The target was 2-dehydro-3-deoxy-phosphogluconate aldolase, a sugar-breakdown enzyme from Alphaproteobacteria.

Target sequence: MTQAIHTIMTTAPVIPVLAIDHIEHAVPLAQALVAGGLRVLEITLRTDAAIPAIEAMAQQVPGAIVGAGTIRTPDDLKRVEQAGARFAVSPGLTDAVAKAAQTSTVPLLPGVATASEVMRANDHGFDHLKFFPAESSGGVAAIKNFSGPFPNVFFCPTGGINATKRGII

Its site combined exposed strands with flanking helices and loops, and we began with a 67-residue minibinder.

Starting binder: RKYNFMDNISIEIDLKEIFRRVRRRNRKLSRREFWREFRKELREVIPEAKRIARRFFRRLRRAFEER

This is the structural model for those sequences.
Amino acid sequence: MTQAIHTIMTTAPVIPVLAIDHIEHAVPLAQALVAGGLRVLEITLRTDAAIPAIEAMAQQVPGAIVGAGTIRTPDDLKRVEQAGARFAVSPGLTDAVAKAAQTSTVPLLPGVATASEVMRANDHGFDHLKFFPAESSGGVAAIKNFSGPFPNVFFCPTGGINATKRGII
Amino acid sequence: RKYNFMDNISIEIDLKEIFRRVRRRNRKLSRREFWREFRKELREVIPEAKRIARRFFRRLRRAFEER
Repeated sequence: MTQAIHTIMTTAPVIPVLAIDHIEHAVPLAQALVAGGLRVLEITLRTDAAIPAIEAMAQQVPGAIVGAGTIRTPDDLKRVEQAGARFAVSPGLTDAVAKAAQTSTVPLLPGVATASEVMRANDHGFDHLKFFPAESSGGVAAIKNFSGPFPNVFFCPTGGINATKRGII
Repeated sequence: RKYNFMDNISIEIDLKEIFRRVRRRNRKLSRREFWREFRKELREVIPEAKRIARRFFRRLRRAFEER
């Protein structure tokens, strides 16, 4: 679990987070991202096409490491596991989701924002955590402040960048 | 001097905006031509995302050097 998620999270410098509205977009999009050097893809569960998209990408795009974002329940985790996701990301962590992750073949990267949430994730055996700081410079300061009390935890930052609004010309 | 932060960041990509831009410039494209133009747009977005990530991690490392 820990080593698999560590390897995945060190594969590429950017993990694109994608909300896919139409299943026919999944494979060509994944192929384009992989060709561009972004092999690790996080597909949010916010759309109805999410599960089919994960399945299509996992089956048809061999260069991609496809994971799921927005895991909120044990059923979400089971569904993305069945679809072939290689990793899962949750915005938070409940006891139910933590327990489901212990029996899943899909490593979970839980989201945290506070020290109590870090401690709770550690109690469940998670040491690679998504950090959801605001897009402000306060996000950098918060990450720094957590490194002191939690030297054995690996934080994976999320958010704070509007690349799509600035990078589309 | 080793930090317990991964050198990756998650960045949301606004696919709807990319699709909209391709359609505005190329309204009469076949499906194959549309995806070719979409890939051209994405090739511009990817380096920008990488540049933003590098800037963010430079700021993060600088913050760690501050006491």

The binder's extended N-terminal segment ran between the target's Pro13–Val17 and Phe155–Gly159 stretches, hydrogen bonding to both backbones. Its two helices covered the surface around the target's Leu29, Val140 and Ile168.

All structures and binding changes here were computed, and none was checked by measurement. Each variant was compared with the parent, meaning the best design up to that point.

## Variant 1

With Ile13 to Leu and Leu15 to Val, the binder was predicted to bind much as before. Leu13 kept its backbone bond to the target's Val17 and reached the target's Leu18, which the shorter Val15 let go. One hydrophobic contact may have offset the other, and the parent stayed.

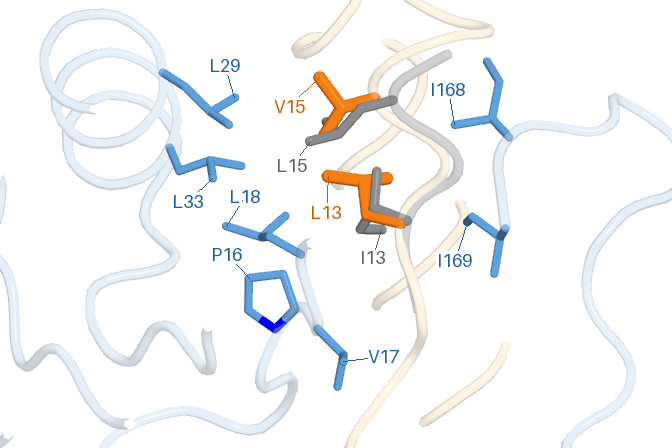
Ile13 to Leu and Leu15 to Val near target Val17, Leu18 and Leu29, with old side chains gray, new ones orange and target residues blue. Only one of the repeated predictions is pictured each time, with dashes for its possible hydrogen bonds; some don't hold up in repeat predictions, and the text doesn't count them.

## Variant 2

Leu15 to Phe, Arg21 to Tyr and Glu48 to Ile: a worse binder, by prediction. Phe15 added the target's Leu33 to its contacts and Tyr21 still lay against the target's Ile168, but Ile48 lost touch with the target's Gly167. The contacts offered no clear culprit, and we kept the parent.

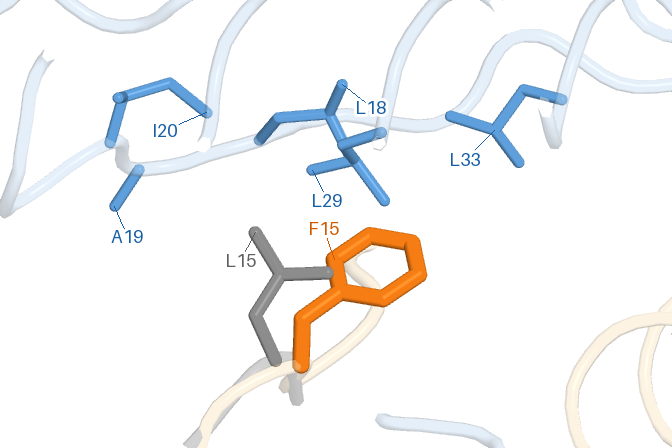
Leu15 to Phe beside target Leu18, Leu29 and Leu33.

## Variant 3

Engineered into the parent, Asn8 to Thr, Ser10 to Leu and Phe64 to Leu tightened predicted binding. Thr8 kept a hydrogen bond to the target's Met9 backbone and added one to its Ala12. In the binder's strand, Leu10 traded serine's hydrogen bond with the target's Lys130 for packing against that residue, Ile15 and Cys156. Leu64 kept the target's Lys144 but lost its Ser147.

Better anchoring of the extended segment was a plausible reason, although no mutation was tested alone. This variant became the parent.

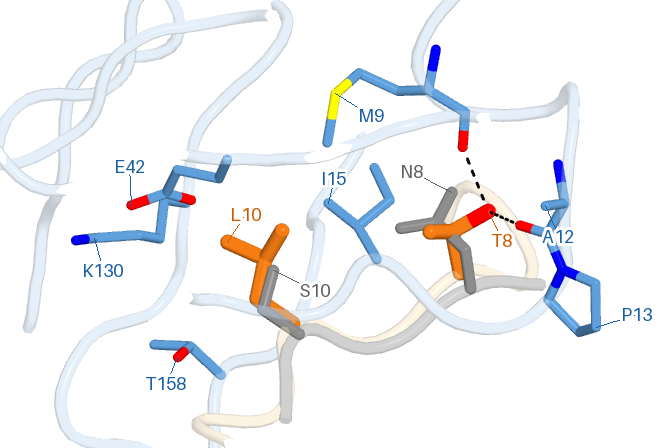
Ser10 to Leu and Asn8 to Thr among target Met9, Ala12, Ile15 and Lys130.

## Variant 4

Given Met6 to Leu, Arg59 to Glu and Arg67 to Gln, the binder was expected to bind no differently. In the N-terminal loop, Leu6 preserved most of methionine's packing, including the target's His128 and Phe154. Glu59 still met the target's Val140, and Gln67 its Lys144, suggesting that neither arginine's charge was essential. The parent stood.

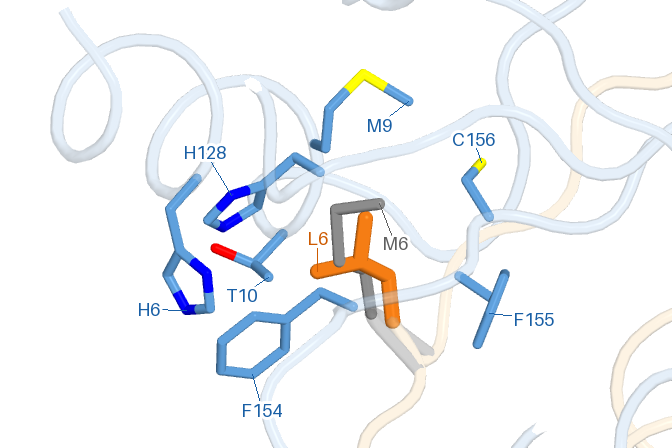
Met6 to Leu against target Met9, His128 and Phe154.

## Variant 5

With Asn4 to His, Arg31 to Ala and Phe38 to Ile, modelled binding was about unchanged, so the parent remained. His4 gave up hydrogen bonds to the target's Phe150 and Phe155 but packed along its Pro151, Asn152 and Phe154. Arg31 had had little contact to lose. Ile38 left the target's Leu29 and Ala32, a loss apparently tolerated or offset.

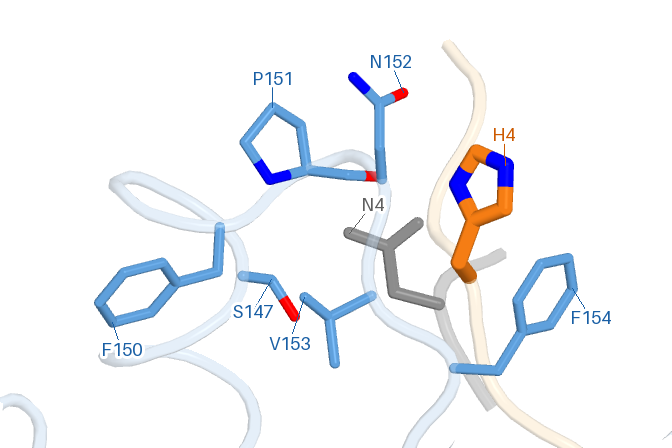
Asn4 to His beside target Phe150, Pro151 and Phe154.

## Variant 6

Asn4 to Asp and Thr8 to Glu: a far worse binder in the prediction, and one we discarded. Asp4 lost asparagine's hydrogen bonds and only grazed the target. Glu8 did make hydrogen bonds, but it brought a carboxylate against the backbone of the target's Thr10 to Ala12. Stripping water from that charge may have cost more than the bonds returned.

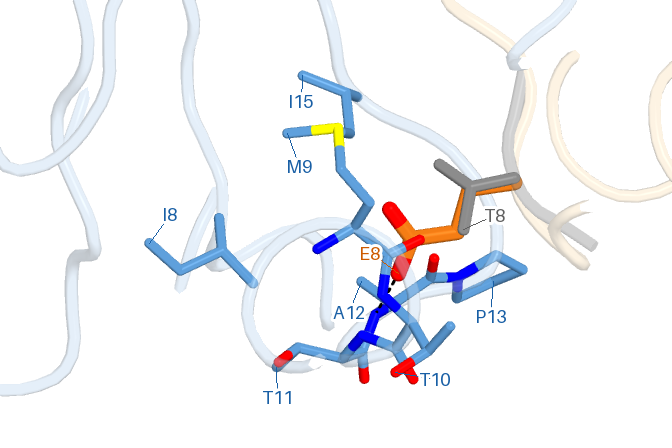
Thr8 to Glu near target Thr10, Thr11 and Ala12.

## Variant 7

Introduced into the parent, Thr8 to Glu and Arg39 to Gln greatly loosened predicted binding and were dropped. Glu8 again pressed against the target's Thr10 and Ala12, while Gln39 drew back from its Ala32. Two large losses now shared Glu8, making it the likeliest cause.

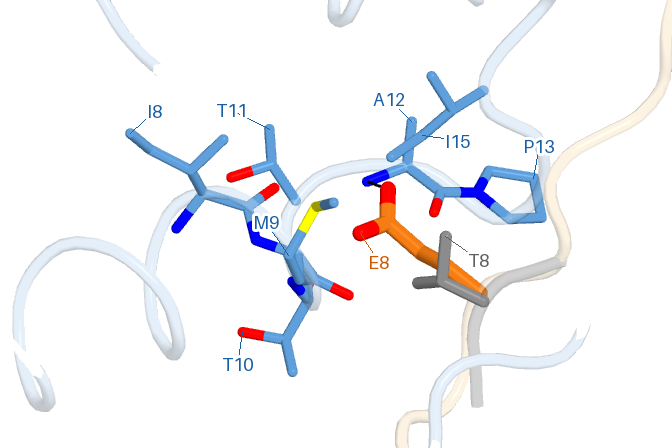
Thr8 to Glu among target Met9, Thr10, Ala12 and Pro13.

## Variant 8

Given Met6 to Ala, Ile18 to Phe and Arg39 to Leu, the binder was expected to bind worse. Ala6 kept its backbone bond but fell short of the target's His128 and Phe154, probably leaving space unfilled. Phe18 made no lasting contact, and Leu39 only brushed the target's Ala32. We stayed with the parent.

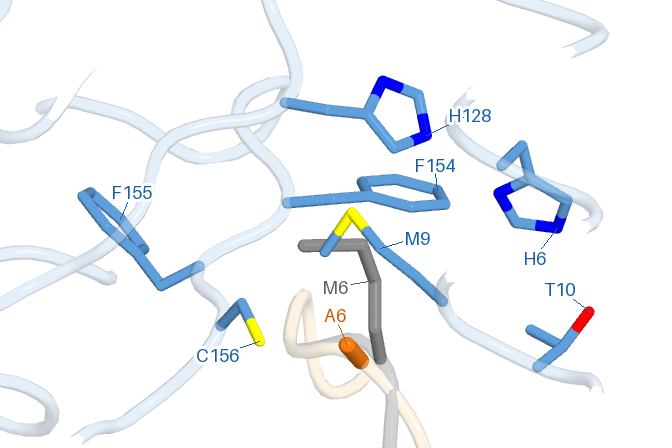
Met6 to Ala near target His128, Phe154 and Cys156.

## Variant 9

With Leu10 to Gln, Ile13 to Ala and Leu60 to Thr, predicted binding held roughly level. Gln10 still lay along the target's Lys130 and added a hydrogen bond to its Glu42, so a polar group seemed acceptable there. Ala13 lost its packing but kept its backbone bond, and Thr60 retained the target's Ile143 while losing its Val140. The parent was retained.

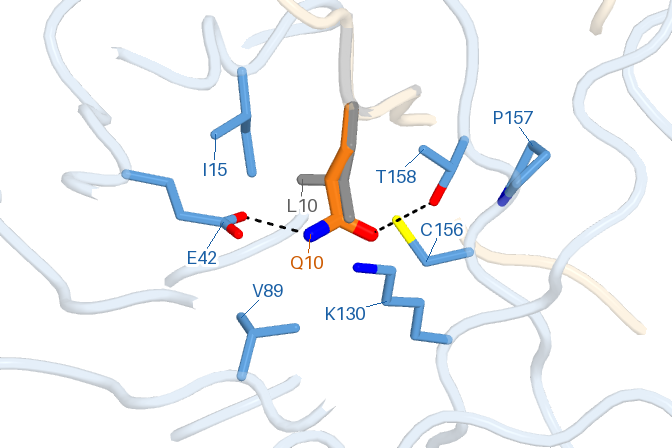
Leu10 to Gln beside target Glu42, Lys130 and Cys156.

## Variant 10

Met6 to Leu and Ile46 to Asn: a much weaker binder, as computed, and not carried forward. Leu6 had been tolerated earlier, so suspicion fell on Asn46, in the binder's second helix. It gained a hydrogen bond to the target's Gly36 backbone, but put a polar amide against the target's Leu38, where isoleucine had offered a hydrophobic surface.

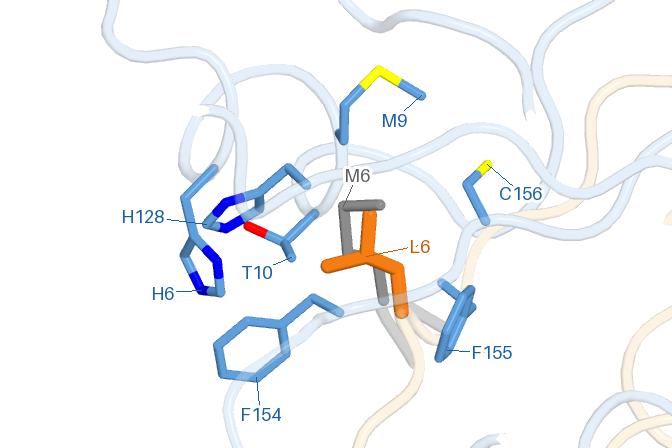
Met6 to Leu among target Met9, His128, Phe154 and Cys156.

## Variant 11

Built into the parent, Leu10 to Val, Phe19 to Leu and Arg31 to Lys weakened modelled binding and were set aside. Val10 no longer reached the target's Ile15 or Cys156. Leu19 still met the target's His25, though without an aromatic ring, and Lys31 stayed off the interface. Either smaller hydrophobic side chain could have been responsible.

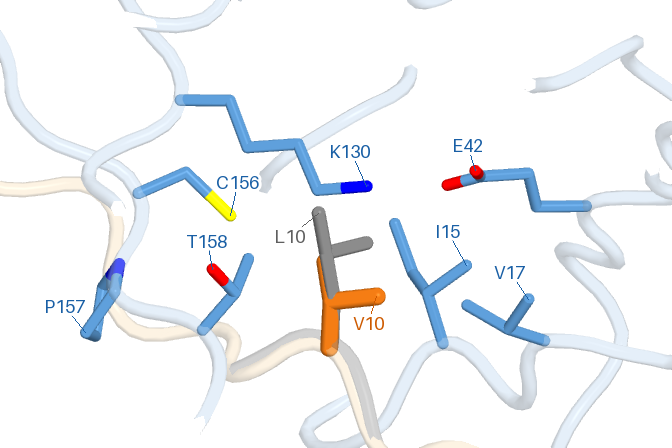
Leu10 to Val near target Ile15, Lys130 and Thr158.

## Variant 12

Given Glu44 to Asp, Ile46 to Lys and Arg59 to Lys, the binder was predicted to bind less well. Residue 44 had no steady contact either way, and Lys59 withdrew from the target's Val140. Lys46 set a charged side chain by the target's Leu38, again suggesting a preference for hydrocarbon there. The parent stayed.

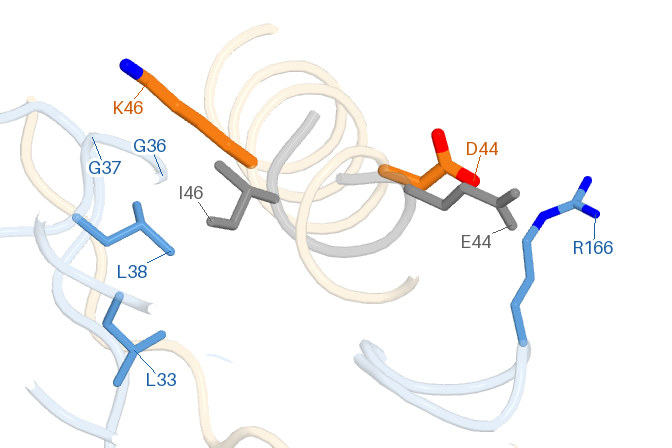
Ile46 to Lys and Glu44 to Asp, with target Gly36, Leu38 and Arg166.

## Variant 13

With Asn4 to Ser, Leu10 to Met and Glu17 to Gln, the binder was expected to hold on about as before. Met10 extended to the target's Val89 and Leu109, while Ser4 lost asparagine's bonds to its Phe150 and Pro151. Residue 17 remained marginal. Gain and loss may have cancelled, and we kept the parent.

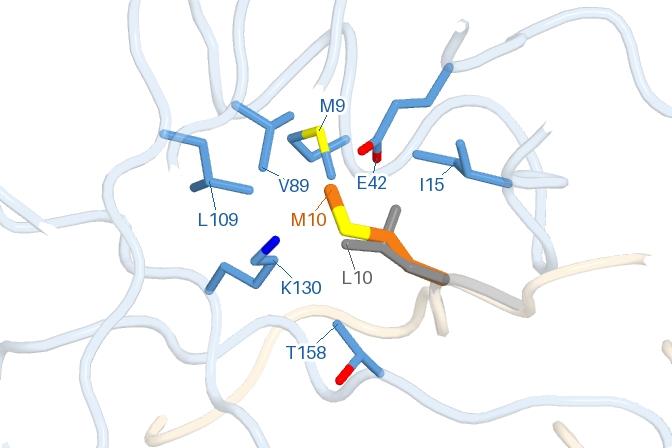
Leu10 to Met among target Val89, Leu109 and Lys130.

## Variant 14

Phe19 to Trp and Ile46 to Gln: a poorer binder, by prediction, and again not adopted. Trp19 remained on the target's His25. Gln46 touched the target's Leu33, Gly36 and Leu38, another polar group on a largely nonpolar patch. The binder's Phe38 also lost its packing, so the cause was not isolated.

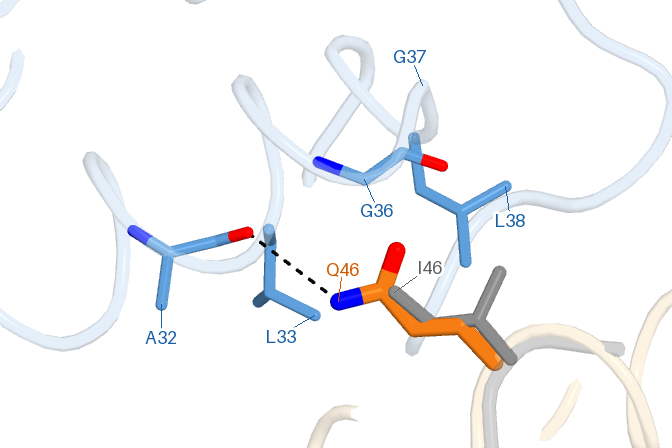
Ile46 to Gln beside target Leu33, Gly36 and Leu38.

## Variant 15

Placed in the parent, Asp14 to Trp and Phe57 to Gly loosened computed binding and were rejected. Trp14 touched the target's Asn162 instead of its Ile168. Gly57 removed the ring that had rested on the target's Pro157, and glycine may also have destabilized the binder's helix.

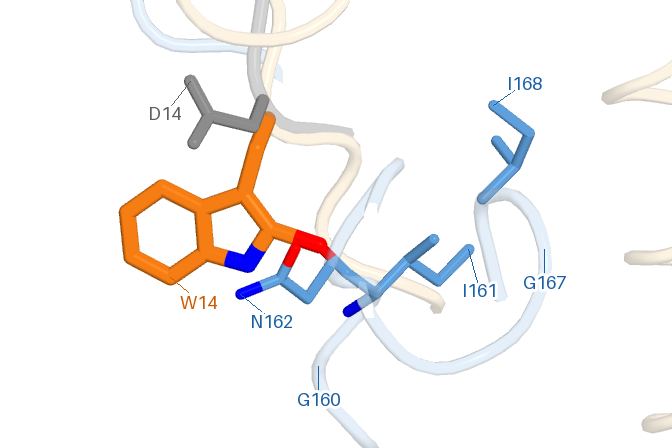
Asp14 to Trp near target Asn162 and Ile168.

## Variant 16

Given Leu10 to Phe, Leu42 to Trp and Glu48 to Asp, the binder was predicted to bind about equally well. Phe10 reached the target's Val17, Val89 and Leu109. Trp42 shifted from the target's Ala32 toward its Leu38, and Asp48 formed a salt bridge with its Arg166. The contacts did not explain the lack of gain, and the parent stood.

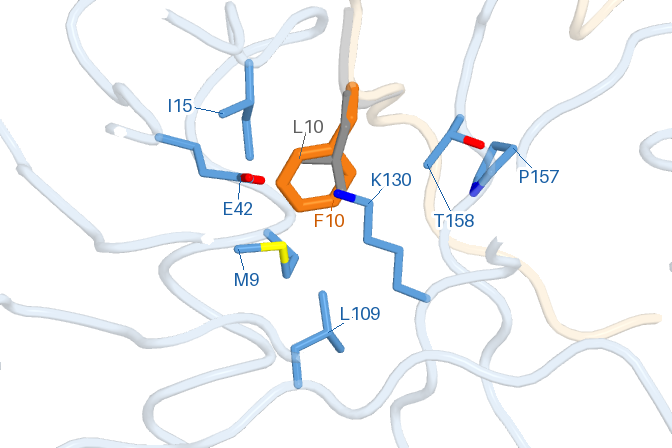
Leu10 to Phe among target Ile15, Leu109 and Lys130.

## Variant 17

With Glu12 to Met and Ala49 to Phe, modelled binding barely moved, leaving the parent in place. Met12 exchanged a salt bridge with the target's Arg46 for packing on its Val17. Phe49 kept the target's Val14 and added its Ile169. The salt bridge therefore seemed replaceable.

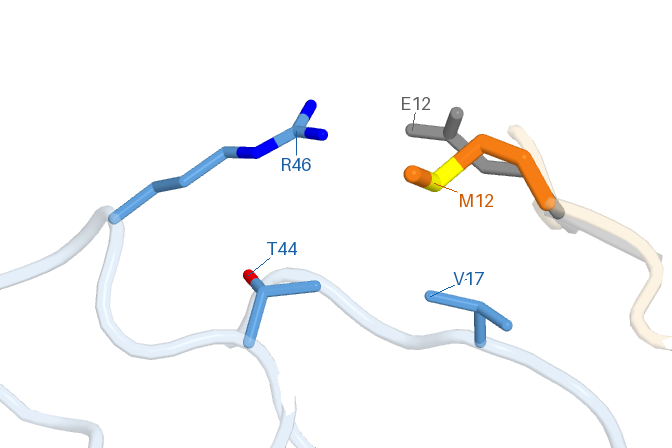
Glu12 to Met near target Val17 and Arg46.

## Variant 18

Tyr3 to Lys and Lys50 to Leu: a better binder, by prediction, and the new parent. Residue 3 only skimmed the target's Phe154 before and after. Lys50 had hovered by the target's Pro13, Val14 and Leu38, whereas Leu50 settled on that proline. Replacing a charge with hydrocarbon beside this nonpolar patch probably helped, although the two mutations were never separated.

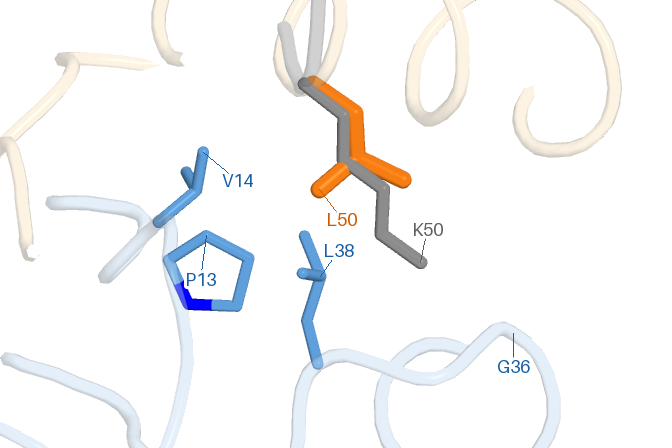
Lys50 to Leu beside target Pro13, Val14 and Leu38.

## The design and its target

That variant was the best overall, with a confidently modelled interface and stronger predicted binding than the start. It carried Tyr3 to Lys, Asn8 to Thr, Ser10 to Leu, Lys50 to Leu and Phe64 to Leu.

Final binder: RKKNFMDTILIEIDLKEIFRRVRRRNRKLSRREFWREFRKELREVIPEALRIARRFFRRLRRALEER

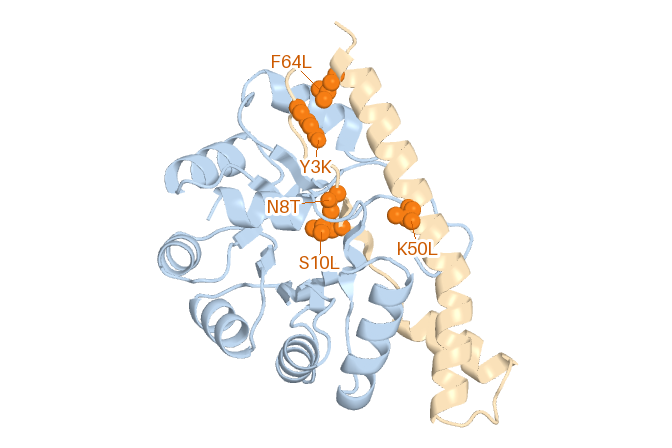
The final complex, with the target pale blue, the binder pale orange and side chains that differ from the start as orange spheres.

Because mutations came in groups, the lessons were inferences. The predictions favored an extended segment, binder residues 4 to 13, hydrogen bonded to the target's backbone on both sides. Within it they favored methionine or leucine at position 6, against the target's His128 and Phe154, and a small, neutral hydrogen-bonding threonine at position 8. Position 10, beside the target's Lys130, suited leucine and also accepted glutamine, methionine or phenylalanine.

On the helices, the predictions favored hydrophobic side chains: Ile46 against the target's Leu38, Leu50 on its Pro13, and, more tentatively, Phe57 on its Pro157 and Phe19 on its His25. They argued most strongly against glutamate at binder position 8 and polar or charged residues at 46, and less firmly against shrinking positions 6, 10 or 57.